Q: Which surface of the target, the protein component of ribonuclease P from Gammaproteobacteria, does this 71-residue minibinder cover?

Target: MTVISMPSRSDFDAVFDKPDAKSGTRDFLVLAKLTSEISCHRIGFVTPRKKIRRAVDRNRFRRVVREFIRSQYVAPDSDIVVIARKLPDGLRSRHFKDELNQVFTKLTKQLSAINAE

Starting binder: SEERDQVKILADAFDERLRELRRELRRAGKLTPAAFRREARKIFRSYFRAMQSIGGEGIELAREFARNFLQ

Co-folded model of the target and the binder:
């Protein structure tokens, strides 16, 4: 599956303005907006420095989630924004992977319902 | 509640976005109080809509956030 980074800040802001789907936990939130003209997923991250102070931790969070999306996520092409509140304990743990599965399964259901018309 | 926590997630994201905006305007030599407020209000509208979409127990916190930003 082809996944790229969102190219501009205005693309981020557009997802916040009118998300087609949302799902999350107490620790992170995912918003998505269907794209009709782009045949890939685009990913943006918000990892606030106030909450995740070390750059290495912000980079690790982004890398883990991007790899999950690339390898496990099956949904209509969309712009996806992942917003962290704090660094999850055990980013490679089964618990975090299960959370990602639950969150993205709910997201996929919402997107698929809209896309099916 | 989870809904309140998700509104807080969005509030923190908005604060981070505003810090980015300030840096961008400063680098461009366009940082003034008026320019910052104008651009910040545009960004606020989008983030507030996302907060409203959370719904439930998050609604009052979203409204409190809006009151604080607009004062």
């Amino acid at each position: 599956m082809t996944v790229i980074s969102m190219p501009s800040r205005s693309d981020f802001d557009a997802v916040f303005d009118k998300p087609d789907a949302k799902s999350g936990t107490r620790d992170f939130l995912v918003l998505a907006k269907l794209t009709s003209e782009i045949s890939c997923h685009r990913i943006g991250f918000v990892t606030p420095r106030k909450k995740i102070r070390r750059a290495v931790d912000r980079n690790r969070f982004r890398r883990v989630v991007r790899e999950f999306i690339r390898s496990q996520y099956v949904a209509p092409d969309s712009d996806i924004v992942v917003i962290a509140r704090k660094l999850p304990d055990g980013l490679r743990s089964r618990h975090f992977k299960d959370e990602l599965n639950q969150v993205f399964t709910k997201l996929t259901k919402q997107l698929s319902a809209i896309n099916a018309e | 509640s989870e809904e309140r926590d998700q509104v807080k997630i969005l509030a923190d994201a908005f604060d981070e976005r505003l810090r980015e905006l300030r840096r961008e305007l400063r680098r461009a030599g366009k940082l003034t109080p008026a320019a910052f407020r104008r651009e910040a209000r545009k960004i606020f509208r989008s983030y507030f809509r996302a907060m409203q979409s959370i719904g439930g127990e998050g609604i009052e916190l979203a409204r409190e956030f809006a009151r604080n930003f607009l004062q």

A: Binder helices 1 and 2 cover target strands around L29 and I83, a helix bearing F16 and D17, and loops rich in basic residues. Every structure and outcome here comes from comparing computer predictions, and none is measured.

Q: What does Q52L do to the binder?

A: Q52, in helix 2, has no stable contact with the target. The substitution is predicted to stabilize the complex and is kept. Leucine makes no stable contact either, so the interface does not explain the gain.

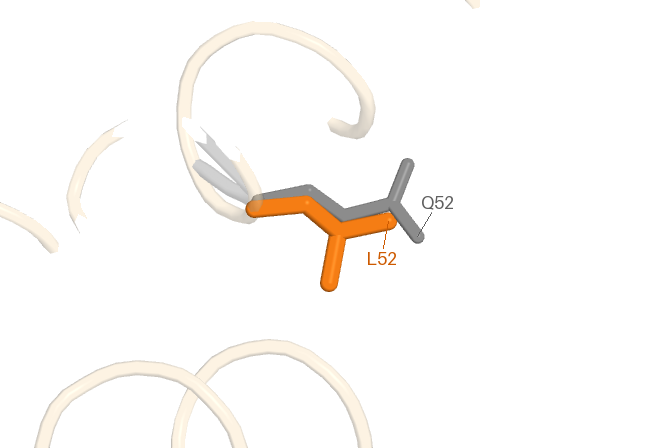
Q52L, with the old side chain gray and the new one orange; target residues, blue in close-ups, are too distant to appear. Throughout, dashed lines are the polar contacts of just the one model drawn; a bond that most other predictions lack is treated as absent in the text.

Q: And S46M/Y47F?

A: Both helix 2 residues touch target F16, and S46 also hydrogen-bonds to target D17. Predicted affinity is about the same, so the pair is dropped. M46 meets target D13 and D17 without that bond, while F47 still touches F16, suggesting the tyrosine hydroxyl is dispensable.

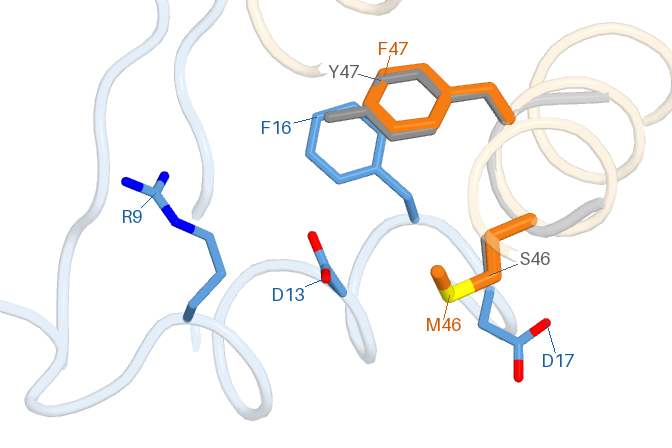
S46M/Y47F beside target R9, D13, F16 and D17.

Q: How does Q6H fare?

A: Q6, in helix 1, rests against target L29. This mutant outperforms in silico and becomes the best design so far. Histidine keeps that contact, reaches target G24 and hydrogen-bonds to the T25 backbone, probably anchoring the helix to the strand.

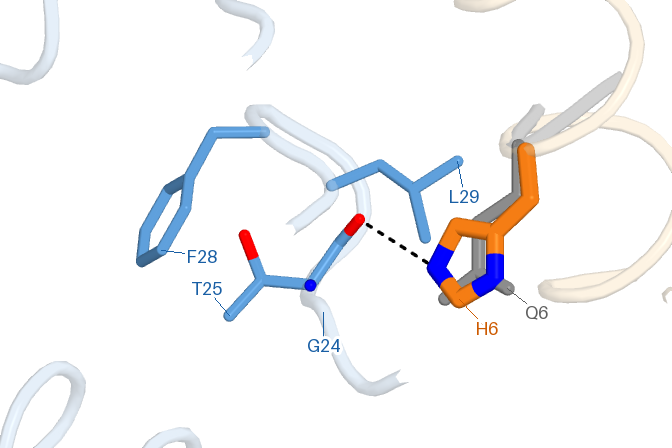
Q6H with target G24, T25, F28 and L29.

Q: What about E2I/H6Q?

A: E2, in helix 1, only grazes target G24, while H6 holds the contacts just described. The mutant is level with the best design so far and is not kept. I2 lies against target T25 and R26; Q6 loses G24 but also bonds to the T25 backbone. A gain at position 2 may offset a loss at 6.

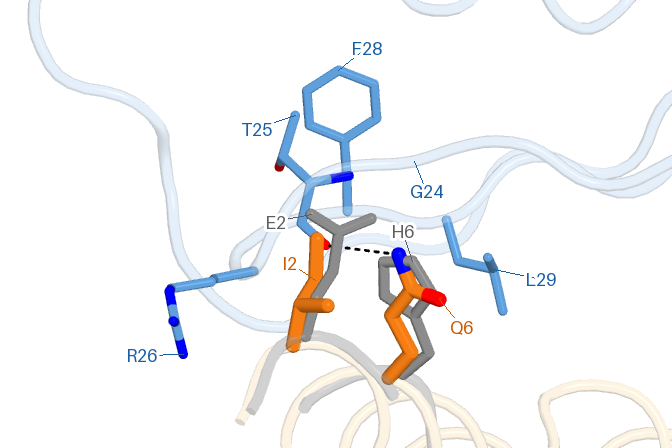
E2I/H6Q with target G24, T25, R26 and L29.

Q: And E2L/I9M?

A: E2 is marginal to the interface, whereas I9, in helix 1, sits among target F28, L29, I83 and R85. Predicted affinity is higher, and both substitutions carry forward. L2 meets target T25 and R26, and M9 trades I83 for R26 and D27. Better coverage of this loop may help, though this mutant alone cannot apportion the credit.

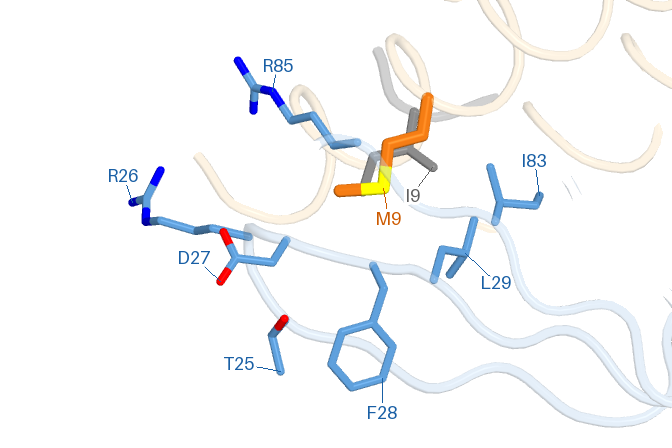
I9M among target R26, D27, F28, L29, I83 and R85.

Q: What happens with R19W/R45Y?

A: R19, in helix 1, lies near the similarly charged target K50, and R45, in helix 2, brushes target D17. Modelled stability hardly changes, so both arginines stay. W19 touches target R49 and Y45 finds no lasting partner, so the charge repulsion seems to matter little.

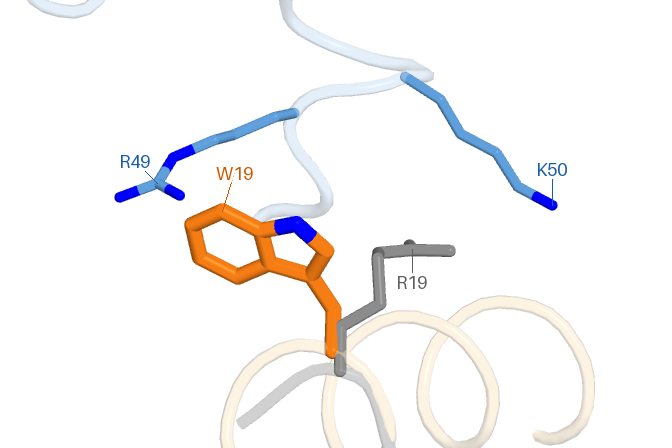
R19W near target R49 and K50.

Q: What if M9I restores the original residue?

A: M9 spans target R26 through L29, plus R85. The mutant performs about equally in silico, and methionine stays. Isoleucine regains target I83 and gives up R26 and D27. Since either residue serves, E2L probably supplies most of the earlier gain.

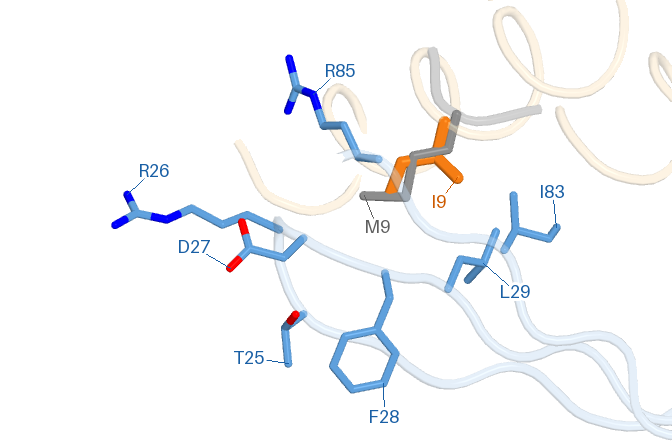
M9I among target R26, D27, F28, L29, I83 and R85.

Q: How about D5E/H6E?

A: D5, in helix 1, forms salt bridges with target R26 and R85, and H6 engages G24, T25 and L29. The pair is predicted to destabilize the complex and is discarded. E5 retains only R85, and E6 only L29. Either the lost bridge or the looser hold on the strand could be responsible.

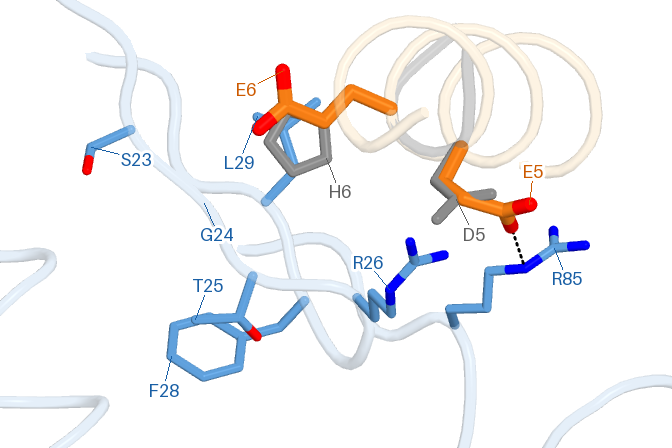
D5E/H6E with target G24, T25, R26, L29 and R85.

Q: And H6F/I54T?

A: H6 bonds to the target T25 backbone, and I54, in helix 2, leans on target K22 and L29. This mutant underperforms in silico. F6 keeps G24 and L29, but its ring cannot form that hydrogen bond, and the smaller T54 loses L29. Both losses plausibly contribute.

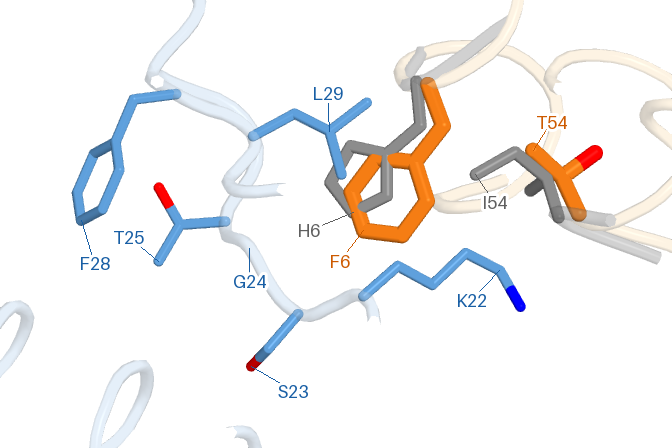
H6F/I54T with target K22, G24, T25 and L29.

Q: What does I54D do?

A: It replaces the hydrophobic side chain touching target K22 and L29. Predicted affinity is far lower. Aspartate finds no stable partner, and the binder appears to shift: its S46 and A50 lose target F16, while its D12 and D15 pair with target K50. A charge is probably poorly tolerated against the nonpolar L29.

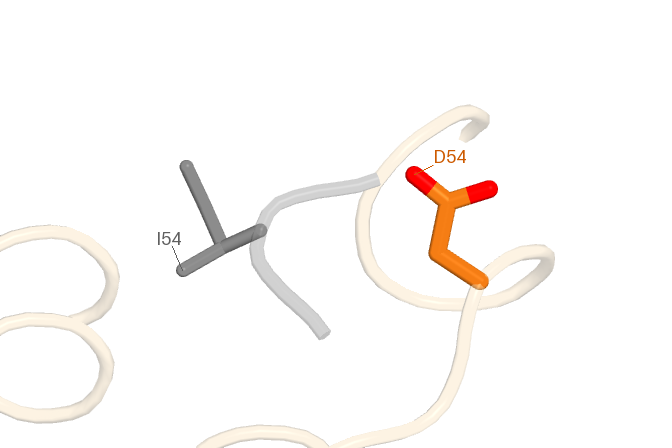
I54D, with the old binder overlaid on the new pose and no target residue near enough to draw.

Q: What about M9Q?

A: M9 lies along the target loop at R26 and D27, reaching F28, L29 and R85. The substitution is predicted to destabilize the complex. Glutamine hydrogen-bonds to the R26 backbone but loses D27 and L29, and the binder's salt bridges to target R85 and K51 disappear. A polar amide seems a poor exchange for hydrophobic contact here.

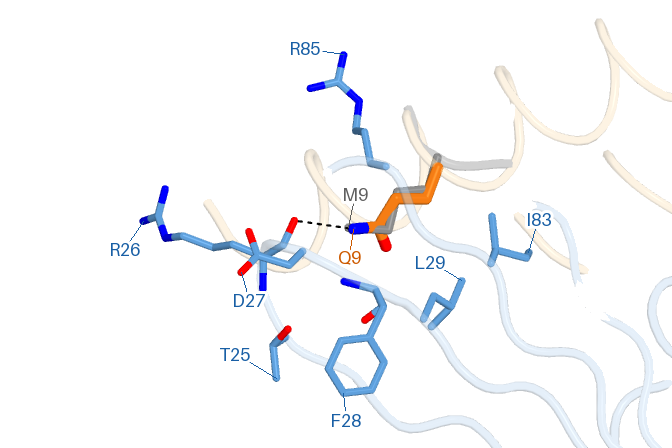
M9Q with target R26, F28, L29 and R85.

Q: And H6M/E16Y?

A: H6 bonds to the target T25 backbone; E16, in helix 1, touches target P48 and bonds to the backbone of target R49. Predicted affinity is lower. M6 keeps G24 and L29, and Y16 meets target V46 and P48 and hydrogen-bonds to R9. Both backbone bonds vanish, a likely cost that cannot be assigned to either substitution alone.

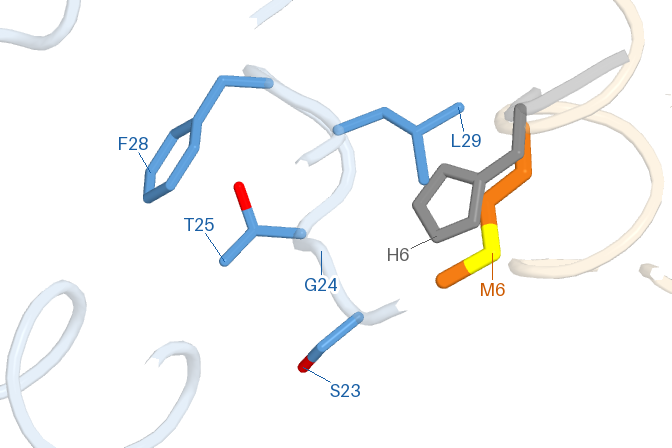
H6M with target G24, T25 and L29.

Q: How does L10I/A13V compare?

A: In helix 1, L10 contacts target F16, L29 and I83, and A13 contacts V46. The mutant ties in silico and is not adopted. I10 loses I83, while V13 adds target F12 and I83, so hydrophobic contact may simply be redistributed.

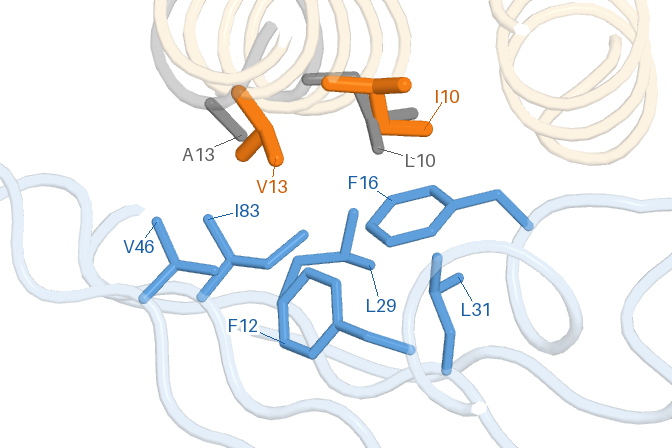
L10I/A13V with target F12, F16, L29, V46 and I83.

Q: What about M9V?

A: M9 reaches target R26, D27, F28, L29 and R85. The mutant underperforms in silico. Valine touches L29, I83 and R85 but misses F28, which both methionine and isoleucine reach, so it is probably too short.

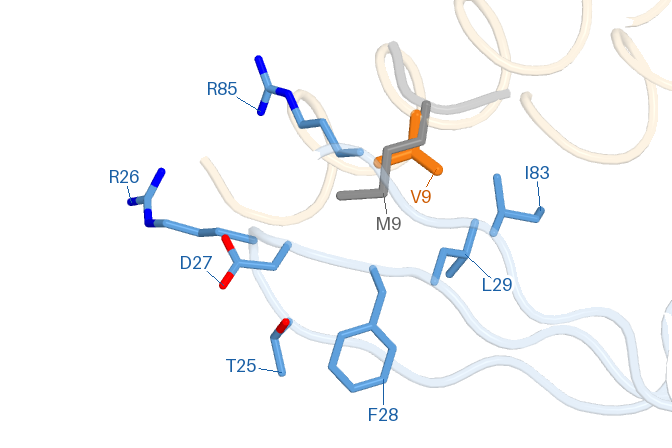
M9V with target F28, L29, I83 and R85.

Q: And S46Y?

A: S46 sits against target F16 and D17. Tyrosine is predicted to destabilize the complex. It keeps both and adds target D13, so the contacts do not explain the decline. Since methionine is tolerated alongside Y47F, the rigid ring may be the difficulty.

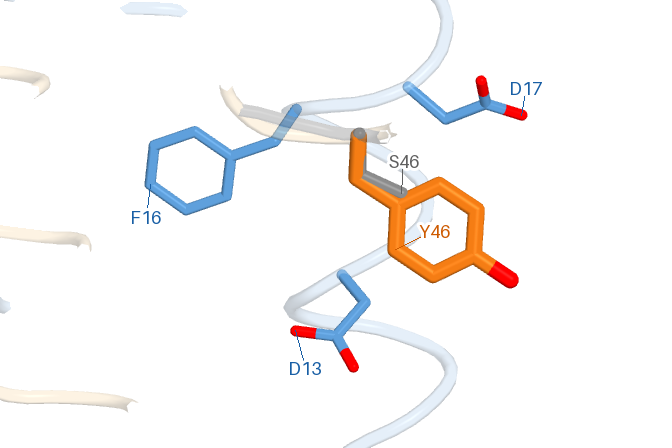
S46Y beside target D13, F16 and D17.

Q: What does E24Y change?

A: E24, in helix 1, has no persistent target partner. Predicted affinity is essentially unchanged, and glutamate stays. Tyrosine also finds none, consistent with a position outside the interface.

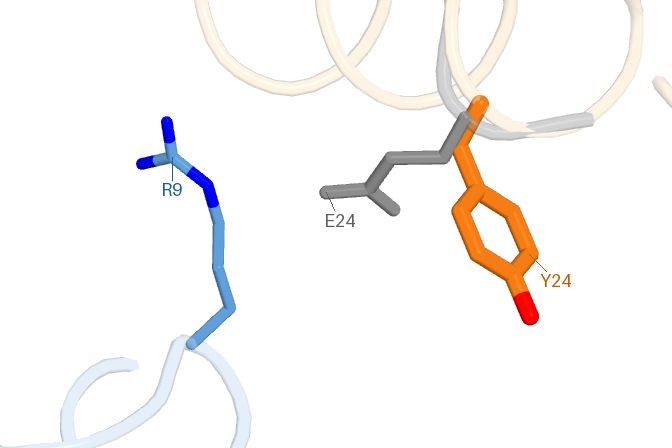
E24Y with target R9.

Q: And I54A?

A: I54 rests on target K22 and L29. Predicted affinity is lower with alanine, which only skims K22 and loses L29. This suggests the position needs enough hydrophobic bulk to reach the strands.

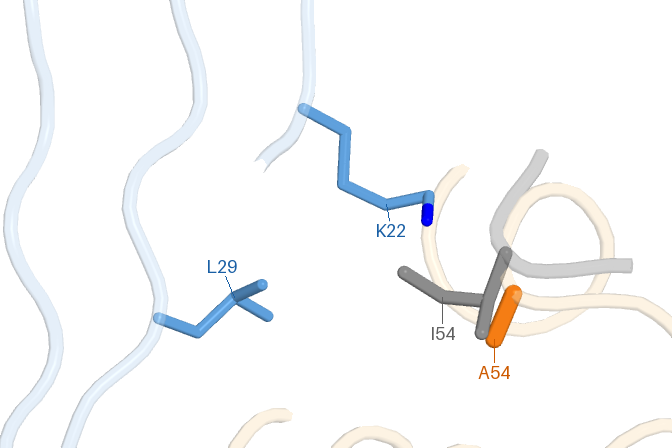
I54A with target K22 and L29.

Q: How does R45T fare?

A: R45 makes only glancing contact with target D17. The substitution is neutral in silico and is not kept. Threonine has no lasting contact, so the arginine apparently contributes little.

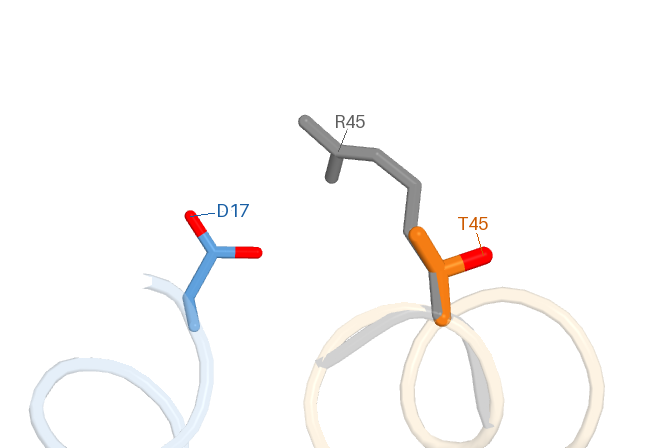
R45T with target D17.

Q: Which design is best overall?

A: The one carrying E2L/Q6H/I9M/Q52L. It far outperforms the starting binder in silico, and its interface is predicted with confidence.

Final binder: SLERDHVKMLADAFDERLRELRRELRRAGKLTPAAFRREARKIFRSYFRAMLSIGGEGIELAREFARNFLQ

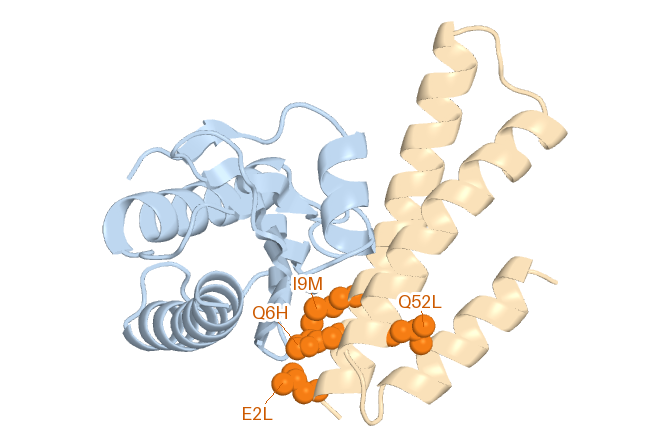
The final complex, with the target pale blue, the binder pale orange and side chains that differ from the start as orange spheres.

Q: What does this target want from a binder?

A: The predictions favor hydrophobic side chains around target L29 and F16: methionine or isoleucine at binder position 9, leucine or a similar residue at 10, and isoleucine at 54, with binder Y47 and A50 against F16. They also favor leucine at 2 against target T25 and R26, and histidine at 6, which combines close contact with a backbone hydrogen bond. Leucine at 52 helps for reasons the contacts leave open.

Around this core, the best design keeps binder D5, D12 and E16 facing the target's basic loops, and binder R17 and R49 paired with target D13 and D17. The predictions disfavor a small residue at 54, and aspartate there most of all, along with glutamine or valine at 9 and tyrosine at 46. Mutants that lose the hydrogen bond at 6 also underperform in silico, although each carries a second substitution.